The target is a pentatricopeptide repeat-containing protein from Sesamum.

Target sequence: MSSPKNLNTAAARILHLLATRCETPSHLHQILAQLLIQNLRSDTTVAHRFITACHSLNLLSSAAFPLYINNLTTPHTFVCNTLLKAFSHSSAPQKSPIIYSYMHRNAISVNNYSFPFVLKALADLKLVKEGTNVPLELVA

Starting nanobody, numbered sequentially along the chain: QVQLVESGGGLVQAGGSLRLSCAASGFTSPILAMAWYRQAPGKEREWVAAIIARTGETKYADSVKGRFTISRDNAKNTVYLQMNSLKPEDTAVYYCYVLSRRSYWGQGTQVTVSA

A model of the two together, with the target as the first chain:
Amino acid sequence: MSSPKNLNTAAARILHLLATRCETPSHLHQILAQLLIQNLRSDTTVAHRFITACHSLNLLSSAAFPLYINNLTTPHTFVCNTLLKAFSHSSAPQKSPIIYSYMHRNAISVNNYSFPFVLKALADLKLVKEGTNVPLELVA
Amino acid sequence: QVQLVESGGGLVQAGGSLRLSCAASGFTSPILAMAWYRQAPGKEREWVAAIIARTGETKYADSVKGRFTISRDNAKNTVYLQMNSLKPEDTAVYYCYVLSRRSYWGQGTQVTVSA
Repeated sequence: MSSPKNLNTAAARILHLLATRCETPSHLHQILAQLLIQNLRSDTTVAHRFITACHSLNLLSSAAFPLYINNLTTPHTFVCNTLLKAFSHSSAPQKSPIIYSYMHRNAISVNNYSFPFVLKALADLKLVKEGTNVPLELVA
Repeated sequence: QVQLVESGGGLVQAGGSLRLSCAASGFTSPILAMAWYRQAPGKEREWVAAIIARTGETKYADSVKGRFTISRDNAKNTVYLQMNSLKPEDTAVYYCYVLSRRSYWGQGTQVTVSA
């Protein structure tokens, strides 16, 4: 009867909400809940739009990073590159080298779109403390 | 166990050259990127140059473009900073940075450029 493509309605609804109804952190968190309930974490179009919304609302570190960069599942290269770009243009550029290391550790393909964002993030790094090696949150 | 050892700093006249080295040892995970930062007295640390280990792609701060060259020796896990046409404003402690499983920082080497 139905094909796998019938699940696109949930993605279309979430993309619509992200485009039209995502103006506050509360709105974003409600959309995040729907994204998780509908199992759309791995949809690359949803991921791109969600990360863009997080960037606009200054929620990259609190919402986008933990959603995608974790020990449970690995995102597609496109999603990682979206995060590398977003963090490299944010107040938390130190997350981009962390994501780059995560990509390598989890055998996520790195391509020519990844390297410029890593380099930009390195250019913007602020040394927190001499001699300190802060473990990645994803290192278990 | 992980060690970063910077060397090659010193006192040099304006217009002179120095070559900094950072020997990286004790890494059990691949080195992914390497960089140099510097900190002048009374100033925040600033980035100077970086290199991606896999591709050799580089990036430079505007203040050093055309004068400094970052490079690495893959076989030795060593990163270099060739500094030419040195100016007094290049005076700083230079720090090596290595990205592997985590970020690692060297202890620094002093570069002093006299007028």

All structures and binding outcomes here are computed, not measured.

## Trial 1: position 30

Problem: What does P30R, in the binder's CDR1, do to the starting design?

Solution: Predicted affinity is essentially unchanged, so the starting design remains the reference, the best so far. Pro30 rests against the target's His104, which arginine only grazes, and the binder's Tyr97 loses contact with target Leu125. Neither contact seems essential.

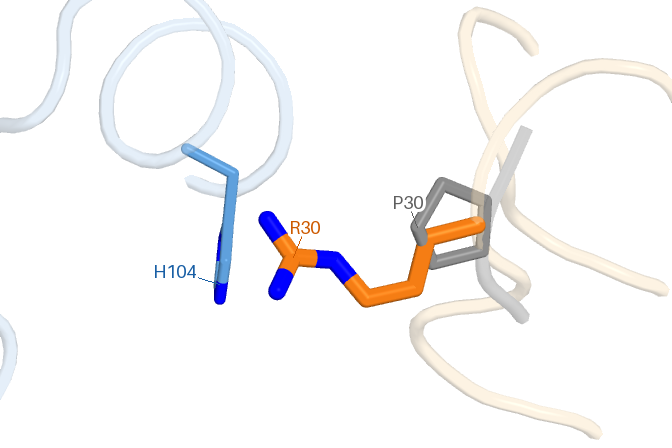
P30R beside target His104, with the old side chain gray, the new one orange and target residues blue. Here and below, any dashes link polar atoms that lie close in one sampled model; a bond that most other predictions lack is treated as absent in the text.

## Trial 2: positions 57 and 101

Problem: How does the design fare with E57Y in CDR2 and R101F in CDR3?

Solution: It is a better predicted binder and becomes the reference. Glu57 touches target Leu119, while tyrosine also covers Phe115 and Pro116, a nonpolar patch suited to a ring. Arg101 makes a backbone hydrogen bond to target Ser101 but sits near the like-charged Arg105. Phenylalanine gives up that bond and packs against Arg105, presumably relieving repulsion. Either mutation could explain the gain.

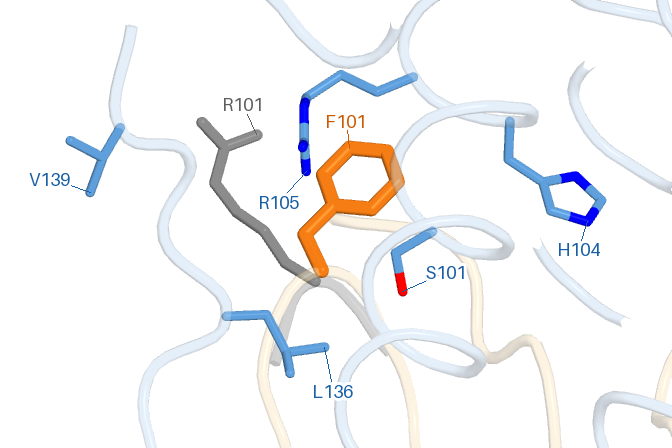
R101F with target Ser101, His104 and Arg105.

## Trial 3: positions 100 and 103

Problem: What happens when two CDR3 serines grow, through S100L and S103R?

Solution: The variant ranks far lower and is discarded. The backbone of Ser100 hydrogen-bonds to target Ser101, which leucine hardly reaches. Ser103 pairs backbone to backbone with target Val134, whereas arginine merely leans on it. The larger side chains may keep the loop from lying close enough to bond.

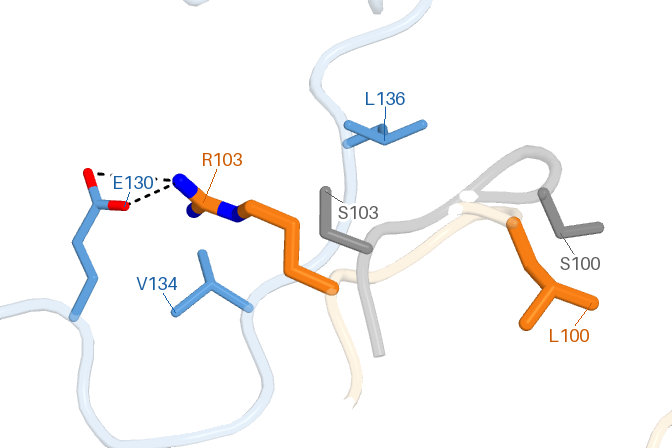
S103R and S100L with target Glu130, Val134 and Leu136.

## Trial 4: positions 52 and 102

Problem: Do I52L in CDR2 and R102N in CDR3 alter the prediction?

Solution: The variant ranks about level, and the reference stands. Ile52 contacts target Tyr100, Phe115, Val118 and Leu119. Leucine keeps Phe115 and Leu119, apparently enough, although the binder's Tyr57 also slips off Pro116. Arginine and asparagine at 102 both just skim the target loop around Pro135.

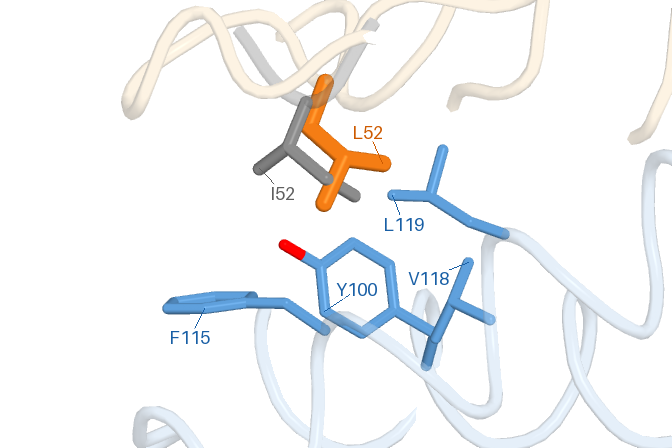
I52L with target Tyr100, Phe115, Val118 and Leu119.

## Trial 5: positions 32 and 99

Problem: What follows from L32V in CDR1 together with L99F in CDR3?

Solution: The pair is computed to be strongly unfavorable and is dropped. In the reference, Leu32 lies against target Tyr100, Ser101 and His104, and Leu99 against Pro97. The variant cannot be placed reliably, so its contacts are unknown. Valine may fall short of this helix, or phenylalanine may crowd it.

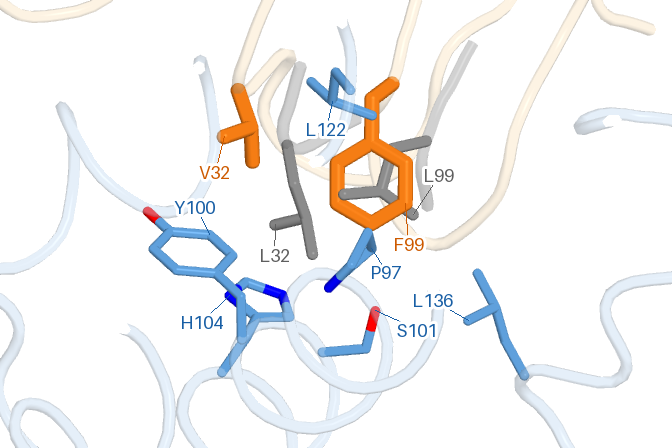
L99F and L32V with target Pro97, Tyr100, Ser101 and His104.

## Trial 6: position 97

Problem: Y97F removes a hydroxyl at the base of CDR3. Does it matter?

Solution: Predicted affinity is higher, and Y97F is carried forward. Both rings press on target Leu122, but new hydrogen bonds appear further along CDR3, from Phe101 to the backbone of target Ala140 and from Ser103 to that of Leu138. A wholly nonpolar ring probably suits the leucine surface and may let the target's tail settle alongside CDR3.

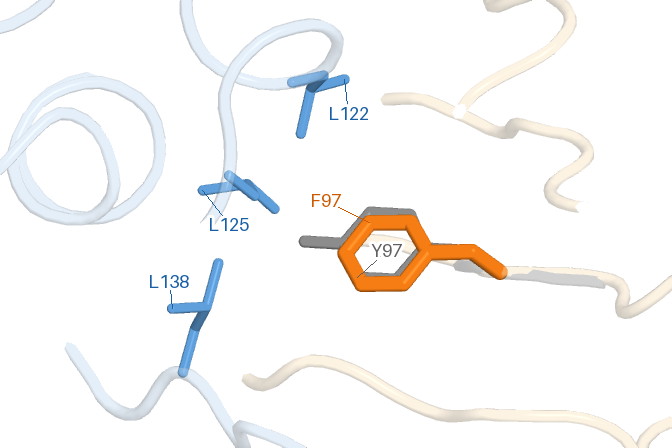
Y97F with target Leu122, Leu125 and Leu138.

## Trial 7: position 52

Problem: What is the effect of I52Y alone, in CDR2?

Solution: This is a much poorer predicted binder, so Ile52 stays. Isoleucine nestles against target Phe115, Val118 and Leu119, while the tyrosine variant has no dependable binding pose. Since leucine is tolerated, the site probably suits a medium aliphatic side chain and lacks room for a ring with a polar tip.

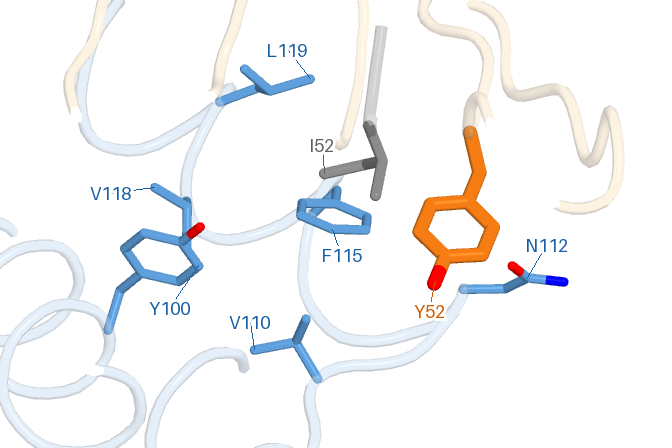
I52Y with target Tyr100, Phe115, Val118 and Leu119.

## Trial 8: positions 50 and 52

Problem: How do A50Y and I52M, both in CDR2, compare with the reference?

Solution: They rank far lower and are not kept. Ala50 only brushes target Leu119 and Leu122, next to the patch that Ile52 covers. The variant's placement is uncertain. Tyrosine may overfill the space above alanine, or flexible methionine may fit less snugly than isoleucine.

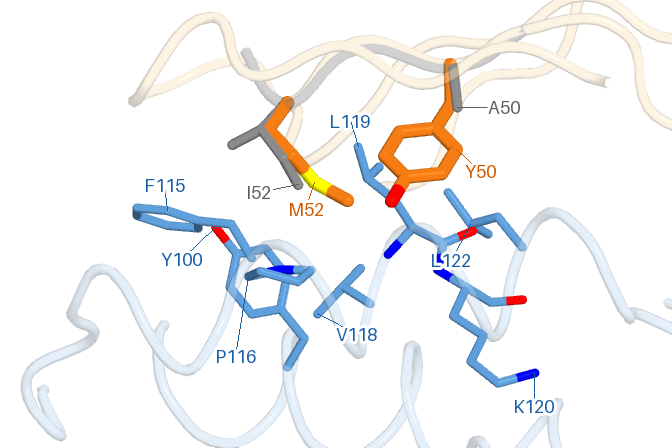
I52M and A50Y laid onto the earlier design's pose, with target Phe115, Val118, Leu119 and Leu122.

## Trial 9: positions 29 and 55

Problem: What comes of S29G in CDR1 with T55H in CDR2?

Solution: The combination is computed to be favorable and becomes the reference. Position 29 has no lasting target contact as either residue. His55, like threonine, sits against target Phe115, where its ring may fit better. The binder's Tyr57 exchanges its packing on Pro116 and Leu119 for a hydrogen bond to target Asn112. That shift may help, but neither mutation can be credited alone.

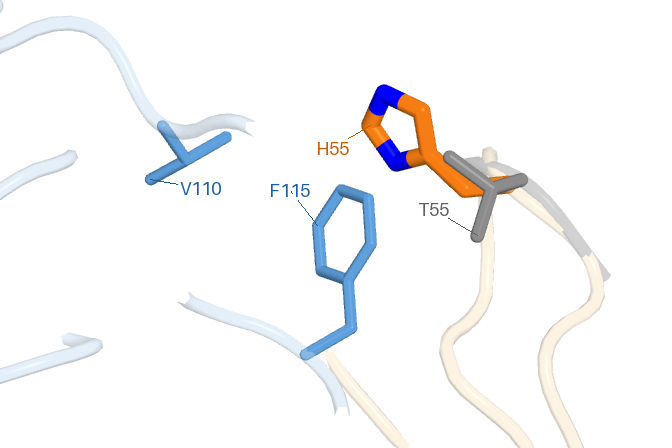
T55H with target Val110 and Phe115.

## Trial 10: positions 50 and 101

Problem: What if A50Y in CDR2 is paired with F101D in CDR3?

Solution: Predicted affinity is much lower, and the reference is retained. Phe101 lies on target His104 and Arg105 and bonds to the backbone of Ala140. Aspartate could in principle attract Arg105, but it sacrifices the ring, and no trustworthy pose emerges. A50Y, at the edge of target Leu119 and Leu122, is shared with trial 8, making it a suspect without clearing F101D.

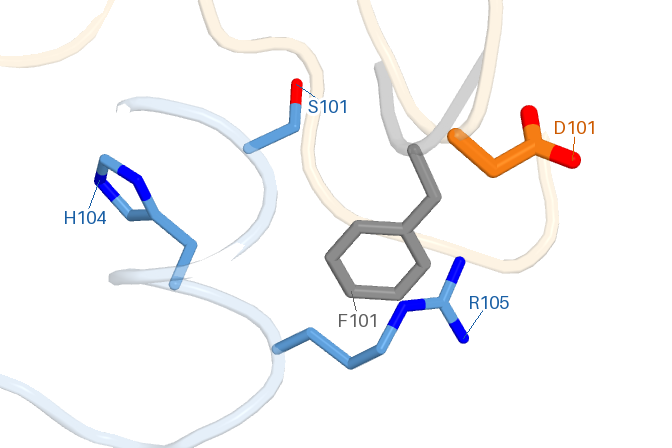
F101D laid onto the earlier design's pose, with target Ser101, His104 and Arg105.

## Trial 11: positions 57 and 58

Problem: How does CDR2 respond to Y57S and T58Q?

Solution: The variant ranks far lower and is set aside. Tyr57 bonds to target Asn112 and packs against Phe115, while Thr58 scarcely meets Leu119. The new complex is too uncertain to read. Serine keeps a hydroxyl but probably lacks the reach for tyrosine's contacts, and glutamine may also contribute.

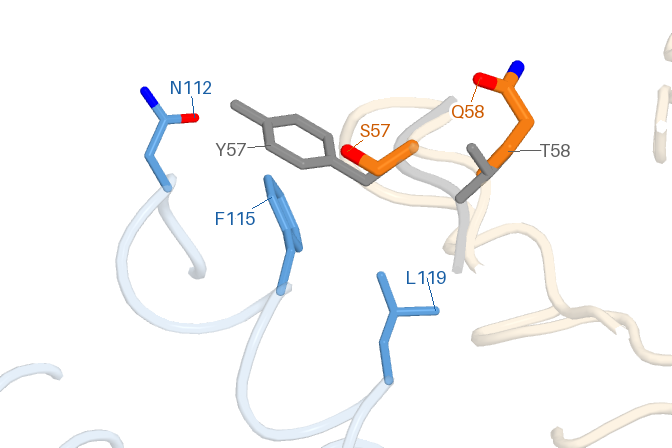
Y57S and T58Q laid onto the earlier design's pose, with target Asn112, Phe115 and Leu119.

## Trial 12: positions 52 and 57

Problem: What do the larger CDR2 side chains of I52Y and Y57W bring?

Solution: The result is a far poorer predicted binder, and neither is kept. Ile52 and Tyr57 both lean on target Phe115, and tryptophan lacks the hydroxyl suited to bonding with Asn112. No reliable pose is found. Because I52Y alone causes a large drop, little can be inferred about Y57W.

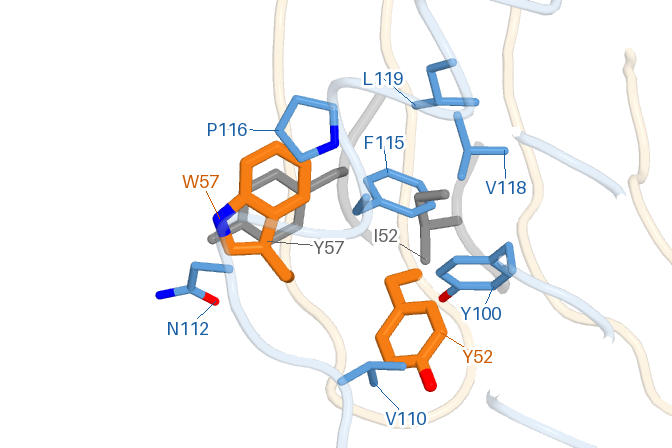
I52Y and Y57W with target Asn112, Phe115, Val118 and Leu119.

## Trial 13: positions 32 and 57

Problem: Where do L32K in CDR1 and Y57I in CDR2 leave the design?

Solution: They are computed to be very unfavorable, so the reference holds. Lysine puts a charge where Leu32 meets target Tyr100, Ser101 and His104, and isoleucine cannot form Tyr57's hydrogen bond to Asn112. With the binding mode unresolved, either could be responsible.

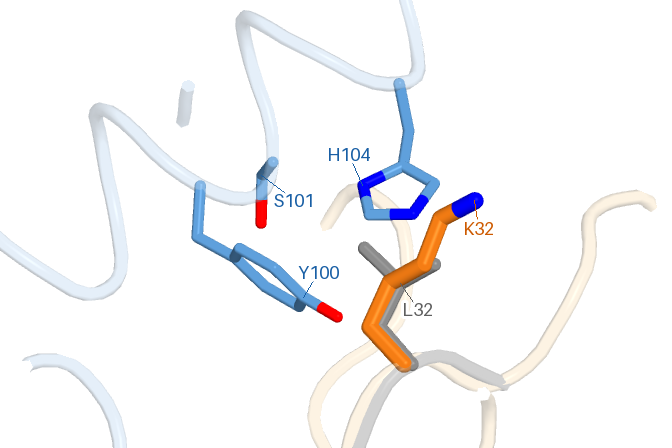
L32K laid onto the earlier design's pose, with target Tyr100, Ser101 and His104.

## Trial 14: positions 33 and 99

Problem: What is the outcome of A33L in CDR1 with L99Q in CDR3?

Solution: Predicted affinity is far lower, and both are rejected. Ala33 barely meets target Leu122, while leucine contacts Pro97, Tyr100, Val118 and Leu122. Gln99 keeps leucine's contact with Pro97 and adds a hydrogen bond to target Ser101.

CDR2 loses ground, however. Ile52 leaves Val118, Lys59 leaves Lys120, and Tyr57 trades its Asn112 bond for contact with Leu119. Added bulk may nudge the binder out of position, so that new contacts cost more than they bring.

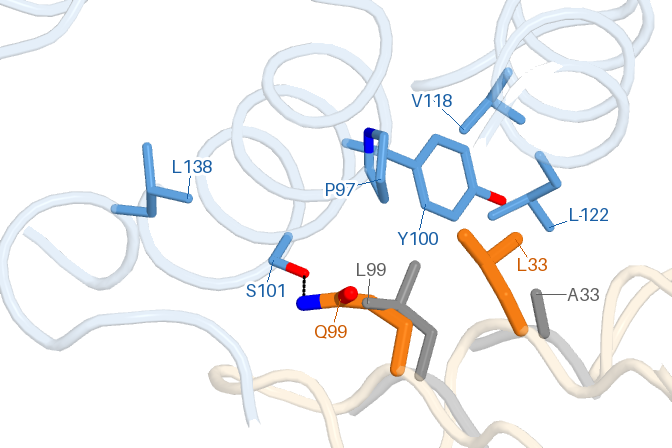
L99Q and A33L with target Pro97, Tyr100, Ser101, Val118 and Leu122.

## Trial 15: positions 59 and 99

Problem: How do K59Y in CDR2 and L99T in CDR3 fare?

Solution: They rank far below the reference, which stays. Lys59 lies along target Leu119 and Lys120, and Leu99 covers Pro97. The variant has no well-defined pose. A rigid ring may fit less well than lysine's flexible chain, or threonine may be too short and polar to replace leucine.

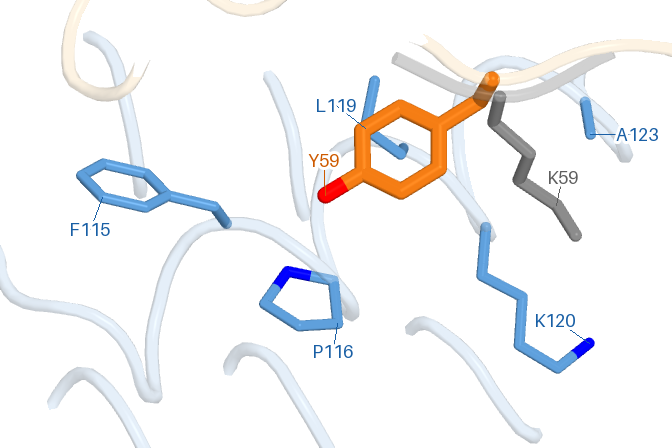
K59Y laid onto the earlier design's pose, with target Leu119, Lys120 and Ala123.

## Trial 16: position 97

Problem: What does F97H, exchanging one ring for another in CDR3, do?

Solution: It gives a much poorer predicted binder, so Phe97 stays. Histidine all but loses phenylalanine's contact with target Leu122. Hydrogen bonds to the target's tail also vanish: Phe101 to Ala140, Ser103 to Leu138 and Trp105 to Leu136. With phenylalanine ahead of both tyrosine and histidine, this site appears to prefer a nonpolar ring.

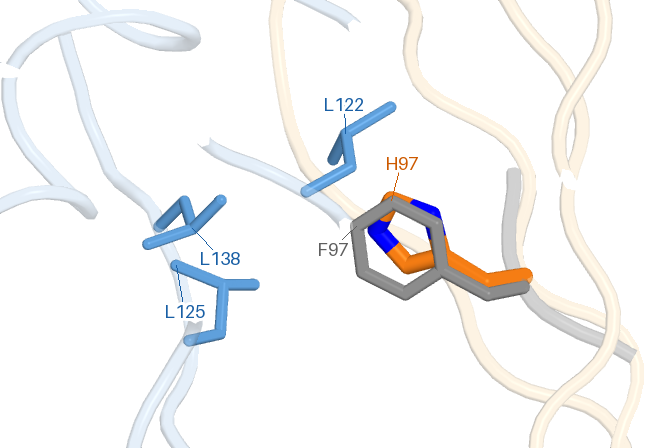
F97H with target Leu122, Leu125 and Leu138.

## What this target wants

The best design carries S29G, T55H, E57Y, Y97F and R101F. It ranks far higher than the start, and its interface is predicted with confidence.

Final sequence: QVQLVESGGGLVQAGGSLRLSCAASGFTGPILAMAWYRQAPGKEREWVAAIIARHGYTKYADSVKGRFTISRDNAKNTVYLQMNSLKPEDTAVYYCFVLSFRSYWGQGTQVTVSA

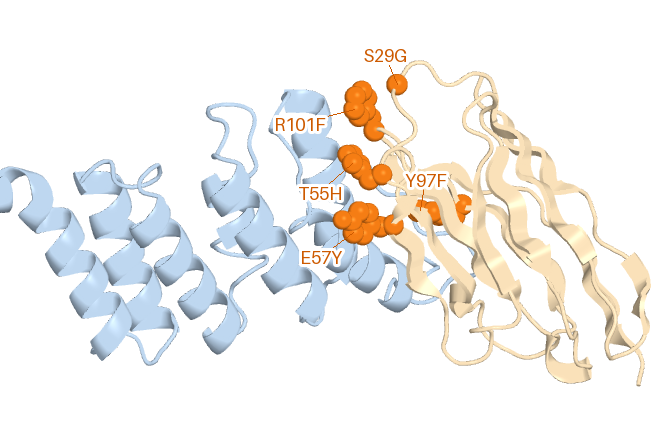
The final complex, with the target pale blue, the binder pale orange and side chains that differ from the start as orange spheres.

The predictions favor nonpolar cover for the target surface from Phe115 to Leu127. The clearest preferences are phenylalanine at binder position 97, against Leu122, and isoleucine or leucine at 52, against Phe115 and Leu119. His55, Tyr57 and Lys59 extend this cover, with Tyr57 also bonding to Asn112. The framework's Tyr37, Arg45 and Trp47 contribute too but are never varied.

On the target helix from Pro97 to Arg105, the favored design keeps Leu32 and Leu99 and presents an uncharged ring at 101. Small serines at 100 and 103 appear to permit close backbone hydrogen bonds, to target Ser101 and Leu138 respectively, while Trp105 also holds the target's tail. Binder positions 30 and 102 look tolerant.

The predictions argue most directly against tyrosine at 52 and histidine at 97. Evidence from paired mutations, and therefore less certain, also discourages enlarging Ala33, Ala50 or the two serines, and replacing Leu32, Tyr57, Lys59, Leu99 or Phe101.